# Nanobody variants against an HTH gntR-type domain-containing protein

Target, an HTH gntR-type domain-containing protein: MVIQMVTWNDTQPIFIQIRQRIIDLILSGGVDGENPLPSVRQISAELAVNPLTVSKSYQSLVELGVVEKRRGLGMFLSKDARIILLKHERNKFLNEDWPRIHSQIKSLDLDLKDLLQGSLKNAPTKNGPSKKTSKNGKTSK

Starting nanobody, numbered sequentially along the chain: QLQLVESGGGLVQAGGSMRLSCAASRNLQYVFMGWHRQAPGKQRELVAKIIVGRSDYADSVKGRFTISRDNTKNTVYLQMNSLKVEDTAVYYCAAYDFLLRFDYWGQGTQVTVSS

Folding the sequences together gives this model.
Amino acid sequence: MVIQMVTWNDTQPIFIQIRQRIIDLILSGGVDGENPLPSVRQISAELAVNPLTVSKSYQSLVELGVVEKRRGLGMFLSKDARIILLKHERNKFLNEDWPRIHSQIKSLDLDLKDLLQGSLKNAPTKNGPSKKTSKNGKTSK
Amino acid sequence: QLQLVESGGGLVQAGGSMRLSCAASRNLQYVFMGWHRQAPGKQRELVAKIIVGRSDYADSVKGRFTISRDNTKNTVYLQMNSLKVEDTAVYYCAAYDFLLRFDYWGQGTQVTVSS
Repeated sequence: MVIQMVTWNDTQPIFIQIRQRIIDLILSGGVDGENPLPSVRQISAELAVNPLTVSKSYQSLVELGVVEKRRGLGMFLSKDARIILLKHERNKFLNEDWPRIHSQIKSLDLDLKDLLQGSLKNAPTKNGPSKKTSKNGKTSK
Repeated sequence: QLQLVESGGGLVQAGGSMRLSCAASRNLQYVFMGWHRQAPGKQRELVAKIIVGRSDYADSVKGRFTISRDNTKNTVYLQMNSLKVEDTAVYYCAAYDFLLRFDYWGQGTQVTVSS
């Protein structure tokens, strides 16, 4: 049996990377409030990770008010989940990620205009397949 | 491993209809599914995509094409009506798995629209 291998970023805890995959699924419109999110067991089995790590990822989304556990039914989106999540992720990007990335651009002597042009030209779309996403993966510990 | 197999392509006269099918080897519940096409000498383009019953279409096919999904059969369909010669292309079924962050592609099926 050949199992699809997940590649993890070595610089971030695995539970954060799982959380981001769940966030991406939610923001893409891949889940609605009528159907459950993937279970802890489904994610644990598919990604070959400890169920406790997956539970930690979900717990952080429950604390944010994005996900709710319905006893006996699983994990579901809260009513305002997409609004809450988008606001939270936008704030995180603008206040934390972008300043760090911008500093790196300067330190590496990169041209921001060239990066923006290339990014717009090659930007991933929400239309299913993206080979760039698969190539960024590698197994992490 | 997710395998995608397209079927239903062939030759059809302009104004006609055709339905493409894409059978998947496992459940597609948390997966973007889509159809792309590539005409001779052109770049591959998105035609339609579906996730959880939400669907989006390229402007050139809106109102003529309908994407749908049958989760009990792990199958995605593209119903193509009012076909035009410009719709002639190899049509590819594609999937993006958010948990694995991996893209899957079918082998493609030829659709030829004759005038």

All structures and changes in binding described here are computed predictions, not measurements.

(1) For the Leu99→Trp mutant, binding to the target probably deteriorates sharply. In CDR3, Leu99 nestles against target Pro38, Ile43 and Glu46, and its backbone hydrogen-bonds to target Arg21. With Trp, no reliable binding mode emerges, suggesting that the indole is too bulky for this site. Leu99 stays.

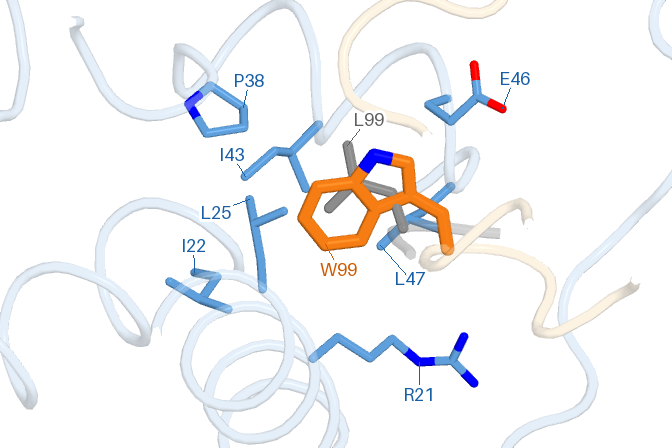
Leu99→Trp near target Arg21, Pro38, Ile43 and Glu46, with the old side chain gray, the new one orange and target residues blue. Throughout, dashed lines are the polar contacts of just the one model drawn; a bond that most other predictions lack is treated as absent in the text.

(2) The Phe32→Thr replacement greatly reduces predicted affinity. Phe32 of CDR1 rests on target Ser28, whereas the mutant cannot be placed with confidence. A small, polar side chain may leave this space underfilled. The starting design is retained.

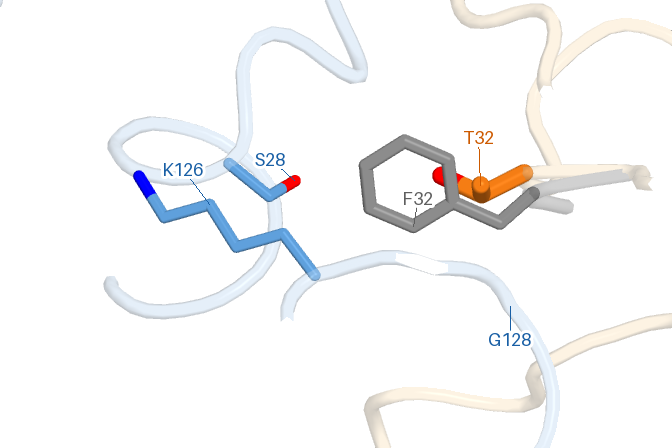
Phe32→Thr, laid onto the earlier pose, near target Ser28, Lys126 and Gly128.

(3) The Leu100→Ala mutant roughly keeps the predicted binding strength of the best design so far. Leu100 of CDR3 lies against target Gln4 and Glu46; in a shifted pose, Ala only grazes target Val6, Arg21, Glu46 and Leu47. Bulk seems dispensable here, but the replacement is not adopted.

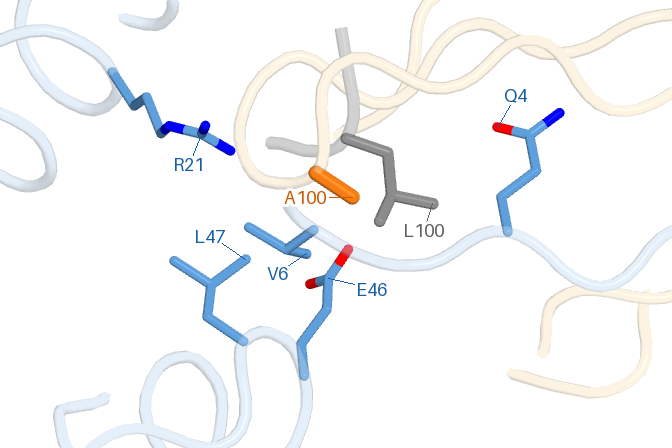
Leu100→Ala near target Gln4, Glu46 and Leu47.

(4) With Val52→Asn, the modelled interaction is reinforced. Val52 of CDR2 touches only Gly30 in a target loop. As the pose adjusts, Asn keeps that contact and hydrogen-bonds to target Asp32, probably benefiting from an amide donor that valine lacks. Asn52 is carried forward.

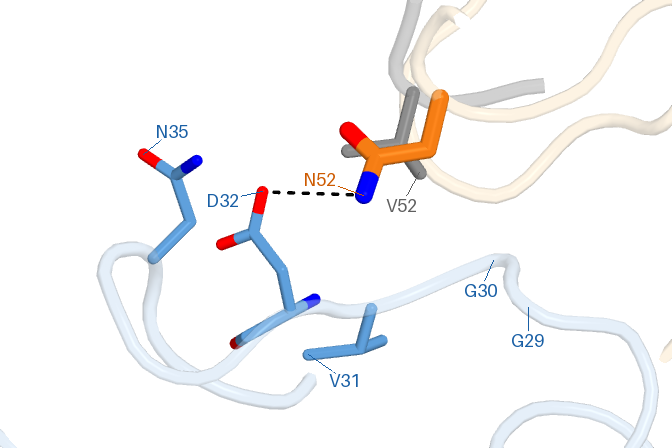
Val52→Asn near target Gly30 and Asp32.

(5) Versus the best design so far, the mutant combining Gln29→Arg, Arg101→Asn and Phe102→Glu is predicted to bind worse. In CDR3, Asn101 forfeits the salt bridge to target Asp24 and most contact with target Arg21, while Glu102 scarcely reaches target Gln4, against which Phe lay. In CDR1, Arg29 brushes target Pro36 and Gln42, where Gln had no stable partner. The pose moves, separating binder Ile51 from target Gly29 and bringing binder Arg54 near the similarly charged target Arg82. The lost salt bridge is a plausible cause, although it is not isolated. None of the three is kept.

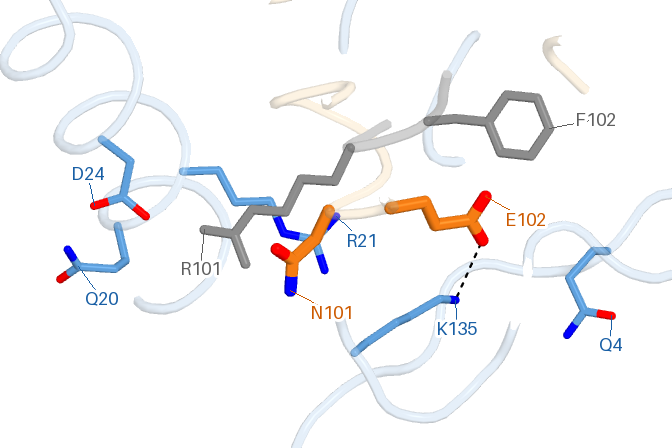
Arg101→Asn and Phe102→Glu near target Gln4, Arg21 and Asp24.

(6) The prediction for Gly53→Lys is improved binding. Gly53 of CDR2 has no lasting target contact, but in a shifted pose Lys forms a salt bridge with target Asp32. This probably complements the hydrogen bond from neighbouring binder Asn52. Lys53 is carried forward.

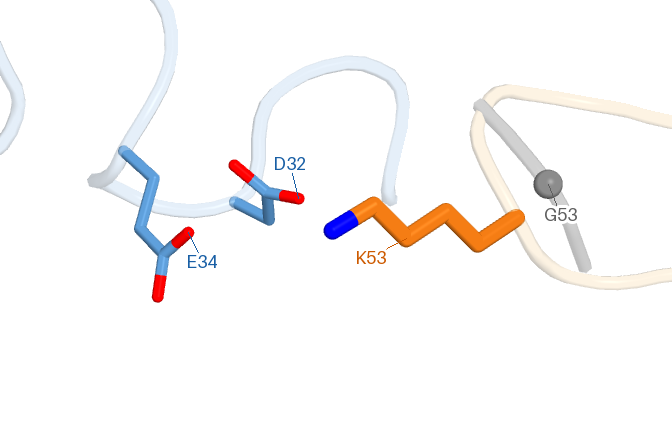
Gly53→Lys near target Asp32 and Glu34, with the old binder laid onto the new pose.

(7) For the Asn52→Val reversion, binding probably deteriorates. Val contacts target Gly30 but cannot hydrogen-bond to target Asp32, and the altered pose draws binder Leu99 and Leu100 off target Glu46. The amide thus appears useful even with Lys53 present, and Asn52 stays.

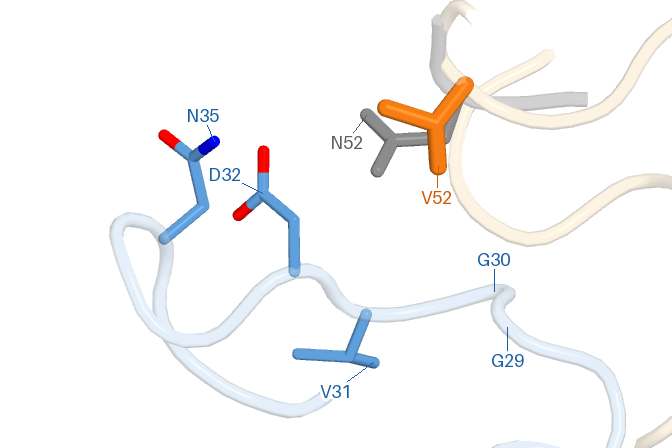
Asn52→Val near target Gly30 and Asp32.

(8) The Phe102→Arg replacement enhances predicted affinity. By this stage Phe102 has no persistent target contact, and Arg, in a shifted pose, only skims target Gln4 and Met5. These contacts hardly explain the gain, though a polar side chain may suit this peripheral site. Arg102 is carried forward.

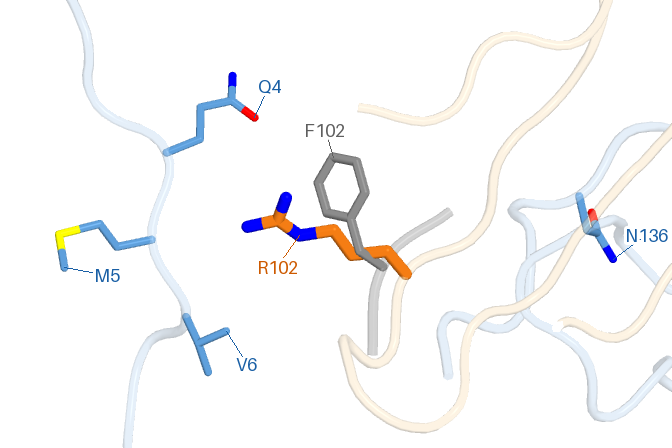
Phe102→Arg near target Gln4 and Met5.

(9) With Phe98→Val and Leu99→Gln, the computed interaction loses much strength against the best design so far. Phe98 covers target helix residues Asp24, Leu25 and Ser28, and Leu99 sits against target Pro38, Ile43 and Glu46. The mutant has no dependable pose. Shrinking one side chain and making the other polar probably strips away central hydrophobic packing, but their shares cannot be separated. Neither is kept.

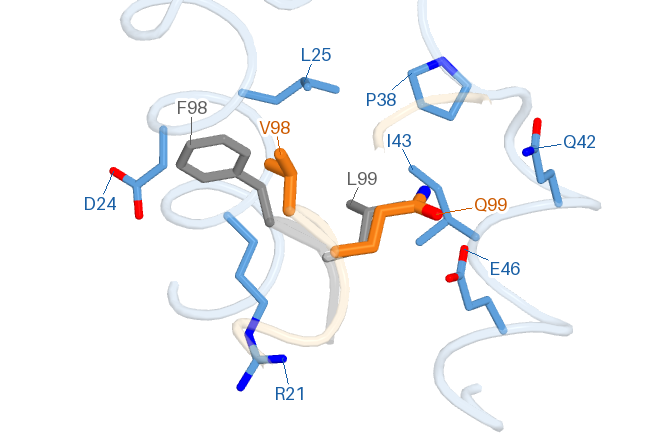
Phe98→Val and Leu99→Gln, laid onto the earlier pose, near target Asp24, Leu25, Pro38 and Ile43.

(10) After Tyr30→Arg and Leu99→Ile, predicted binding strength is essentially undisturbed. Tyr30 of CDR1 contacts target Leu25, Val31, Leu37, Pro38 and Gln42 and hydrogen-bonds to the target backbone at Pro36. Arg retains only Leu25 but adds a salt bridge to target Glu46. Ile99 preserves the backbone bond to target Arg21 and settles against that residue and target Ile22, Ile43 and Leu47. The shifted pose breaks the bridge from binder Lys53 to target Asp32, yet moves binder Asp97 away from the like charge of target Glu46. Gains and losses may cancel, and neither replacement is adopted.

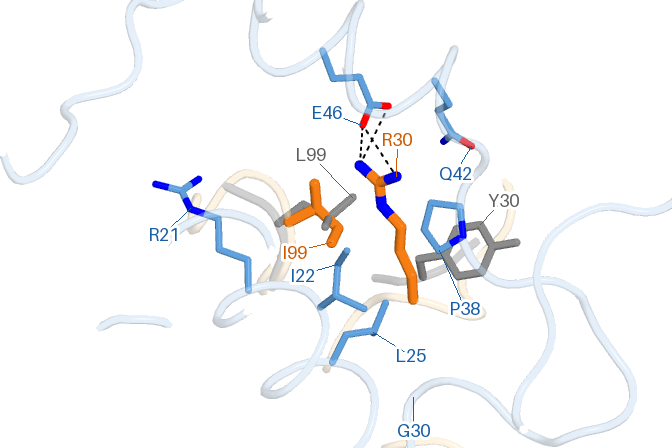
Tyr30→Arg and Leu99→Ile near target Arg21, Ile22, Leu25 and Glu46.

(11) Versus the best design so far, Asp103→Ser is expected to bind about equally well. Asp103 of CDR3 only grazes target Asn127, and Ser finds no stable partner in the adjusted pose, so little seems at stake. Asp103 stays.

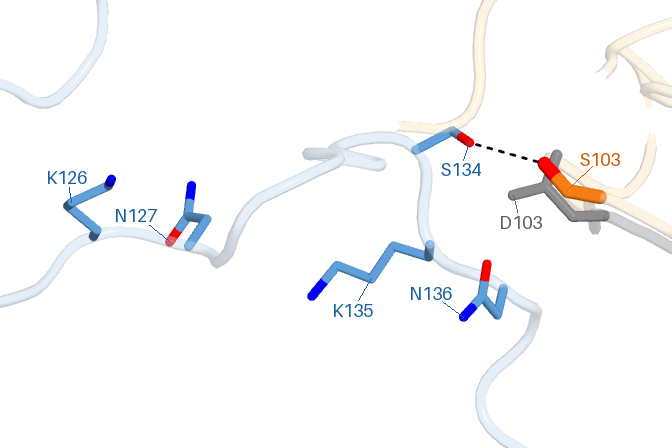
Asp103→Ser near target Lys126 and Asn127.

(12) The prediction for Arg102→Thr is largely unaffected binding. The pose shifts, and Thr lies against target Gln4 with a hydrogen bond, replacing the faint contacts of Arg with target Gln4 and Met5. Positive charge therefore seems unnecessary here. Arg102 is retained.

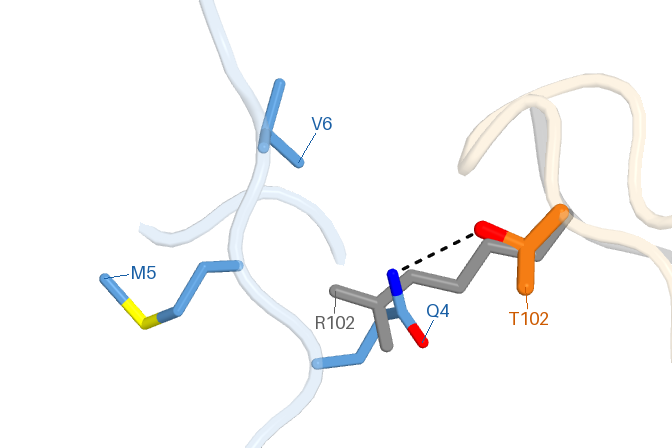
Arg102→Thr near target Gln4 and Met5.

(13) For the mutant combining Val31→Ile, Phe32→Tyr and Ser55→Ile, binding probably improves. In a shifted pose, the ring at binder position 32 exchanges target Ser28 for Pro129, a plausible partner for an aromatic side chain. Binder positions 31 (CDR1) and 55 (CDR2) have no steady target contact before or after. No single replacement can be credited, and all three are carried forward.

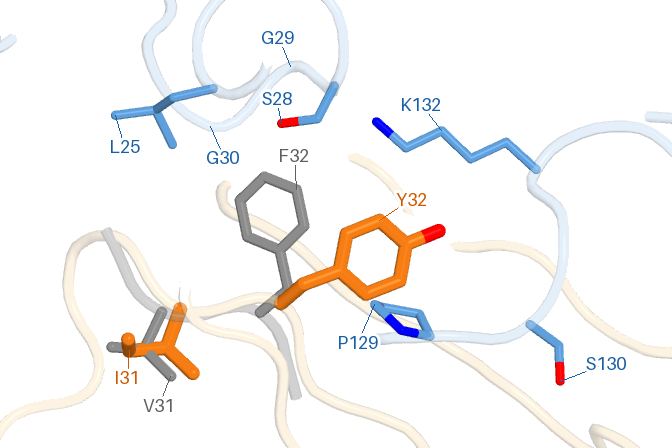
Val31→Ile and Phe32→Tyr near target Ser28 and Pro129.

(14) With Tyr57→Leu, Ala58→Phe and Tyr96→Thr, the modelled interaction loses strength against the best design so far. Tyr96 of CDR3 leans on target Pro129, a contact that Thr lacks, while the two CDR2 positions remain off the interface. Binder Leu99 gains packing against target Arg21 as the pose moves. Loss of the Tyr96 ring may be responsible, but indirect CDR2 effects are also possible. None is kept.

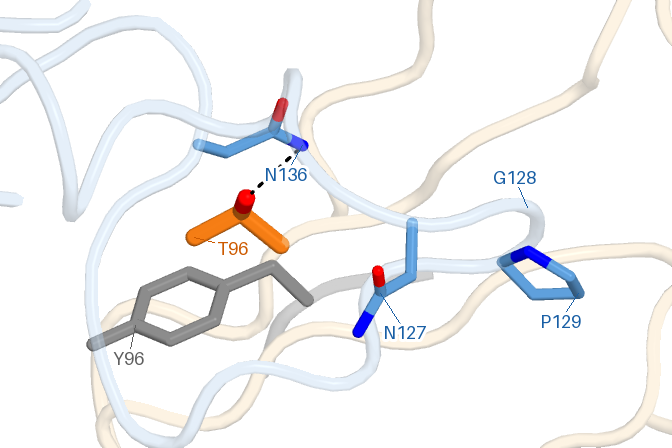
Tyr96→Thr near target Gly128 and Pro129.

(15) With Leu28→Ile, predicted binding is about the same. Neither side chain at this CDR1 position engages the target. In the shifted pose, binder Tyr32 gains contact with target Asn127 and Gly128, binder His36 hydrogen-bonds to the target backbone at Pro129, and binder Leu99 loses target Pro38. These changes may offset one another. Leu28 stays.

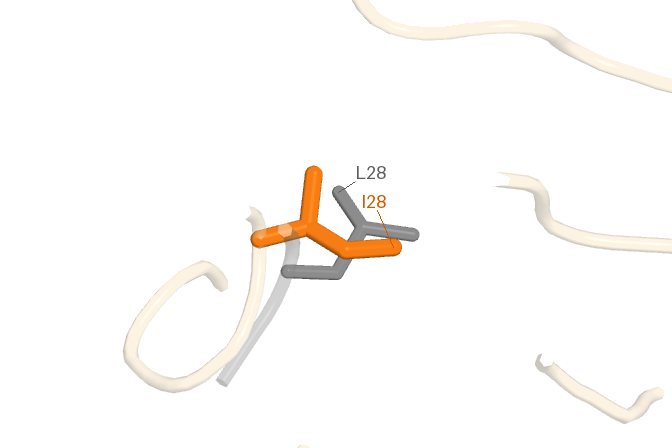
Leu28→Ile, with no target residue close enough to be drawn.

(16) Versus the best design so far, the mutant combining Phe98→Tyr and Tyr32→Leu is predicted to bind better. Tyr98 keeps the ring's contacts with target Asp24, Leu25 and Ser28 and adds target Lys126. Leu32 trades target Pro129 for the same lysine, which binder Tyr96 also reaches in the new pose, while binder Ile51 loses target Gly29. Packing around the long lysine side chain may explain the gain, although neither replacement is tested alone. Both are kept.

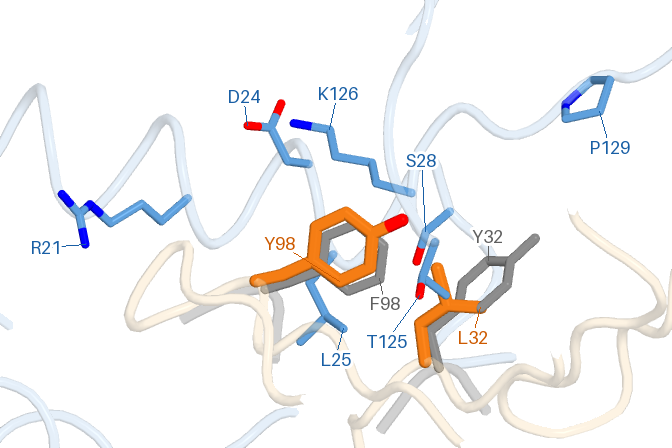
Tyr32→Leu and Phe98→Tyr near target Asp24, Leu25, Ser28 and Lys126.

Mutant 16 is the best design overall and is predicted to bind far better than the start, with a confidently modelled interface. It carries Val31→Ile, Phe32→Leu, Val52→Asn, Gly53→Lys, Ser55→Ile, Phe98→Tyr and Phe102→Arg.

Final nanobody: QLQLVESGGGLVQAGGSMRLSCAASRNLQYILMGWHRQAPGKQRELVAKIINKRIDYADSVKGRFTISRDNTKNTVYLQMNSLKVEDTAVYYCAAYDYLLRRDYWGQGTQVTVSS

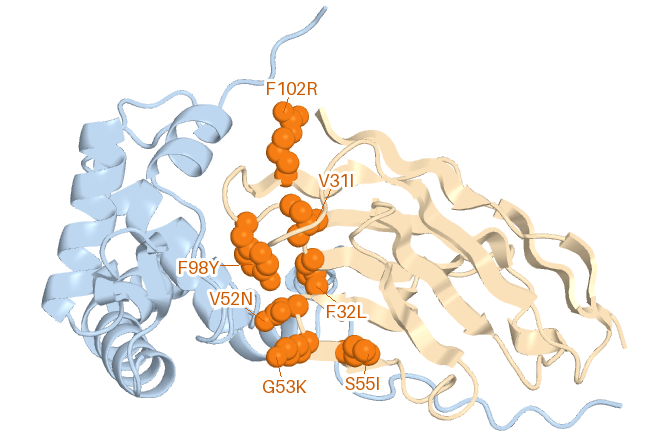
The final complex, with the target pale blue, the binder pale orange and side chains that differ from the start as orange spheres.

The predictions favor a binder with a hydrophobic centre: an aromatic ring at position 98 against target Asp24, Leu25 and Ser28, and Leu, or possibly Ile, at 99 beside target Ile43. Binder Tyr30 covers the patch around target Leu37 and Pro38, and binder Arg101 pairs with target Asp24, although neither is varied alone. Target Asp32 is best met by a hydrogen-bond donor at binder position 52 and a positive charge at 53. Binder position 32 suits a sizeable, largely nonpolar side chain, and 102 does well with Arg or Thr, while 28, 100 and 103 tolerate the replacements tried. The predictions disfavor Trp99, Thr32 and Val52 in the binder, as well as Val98 with Gln99 and the combinations that remove Arg101 or Tyr96.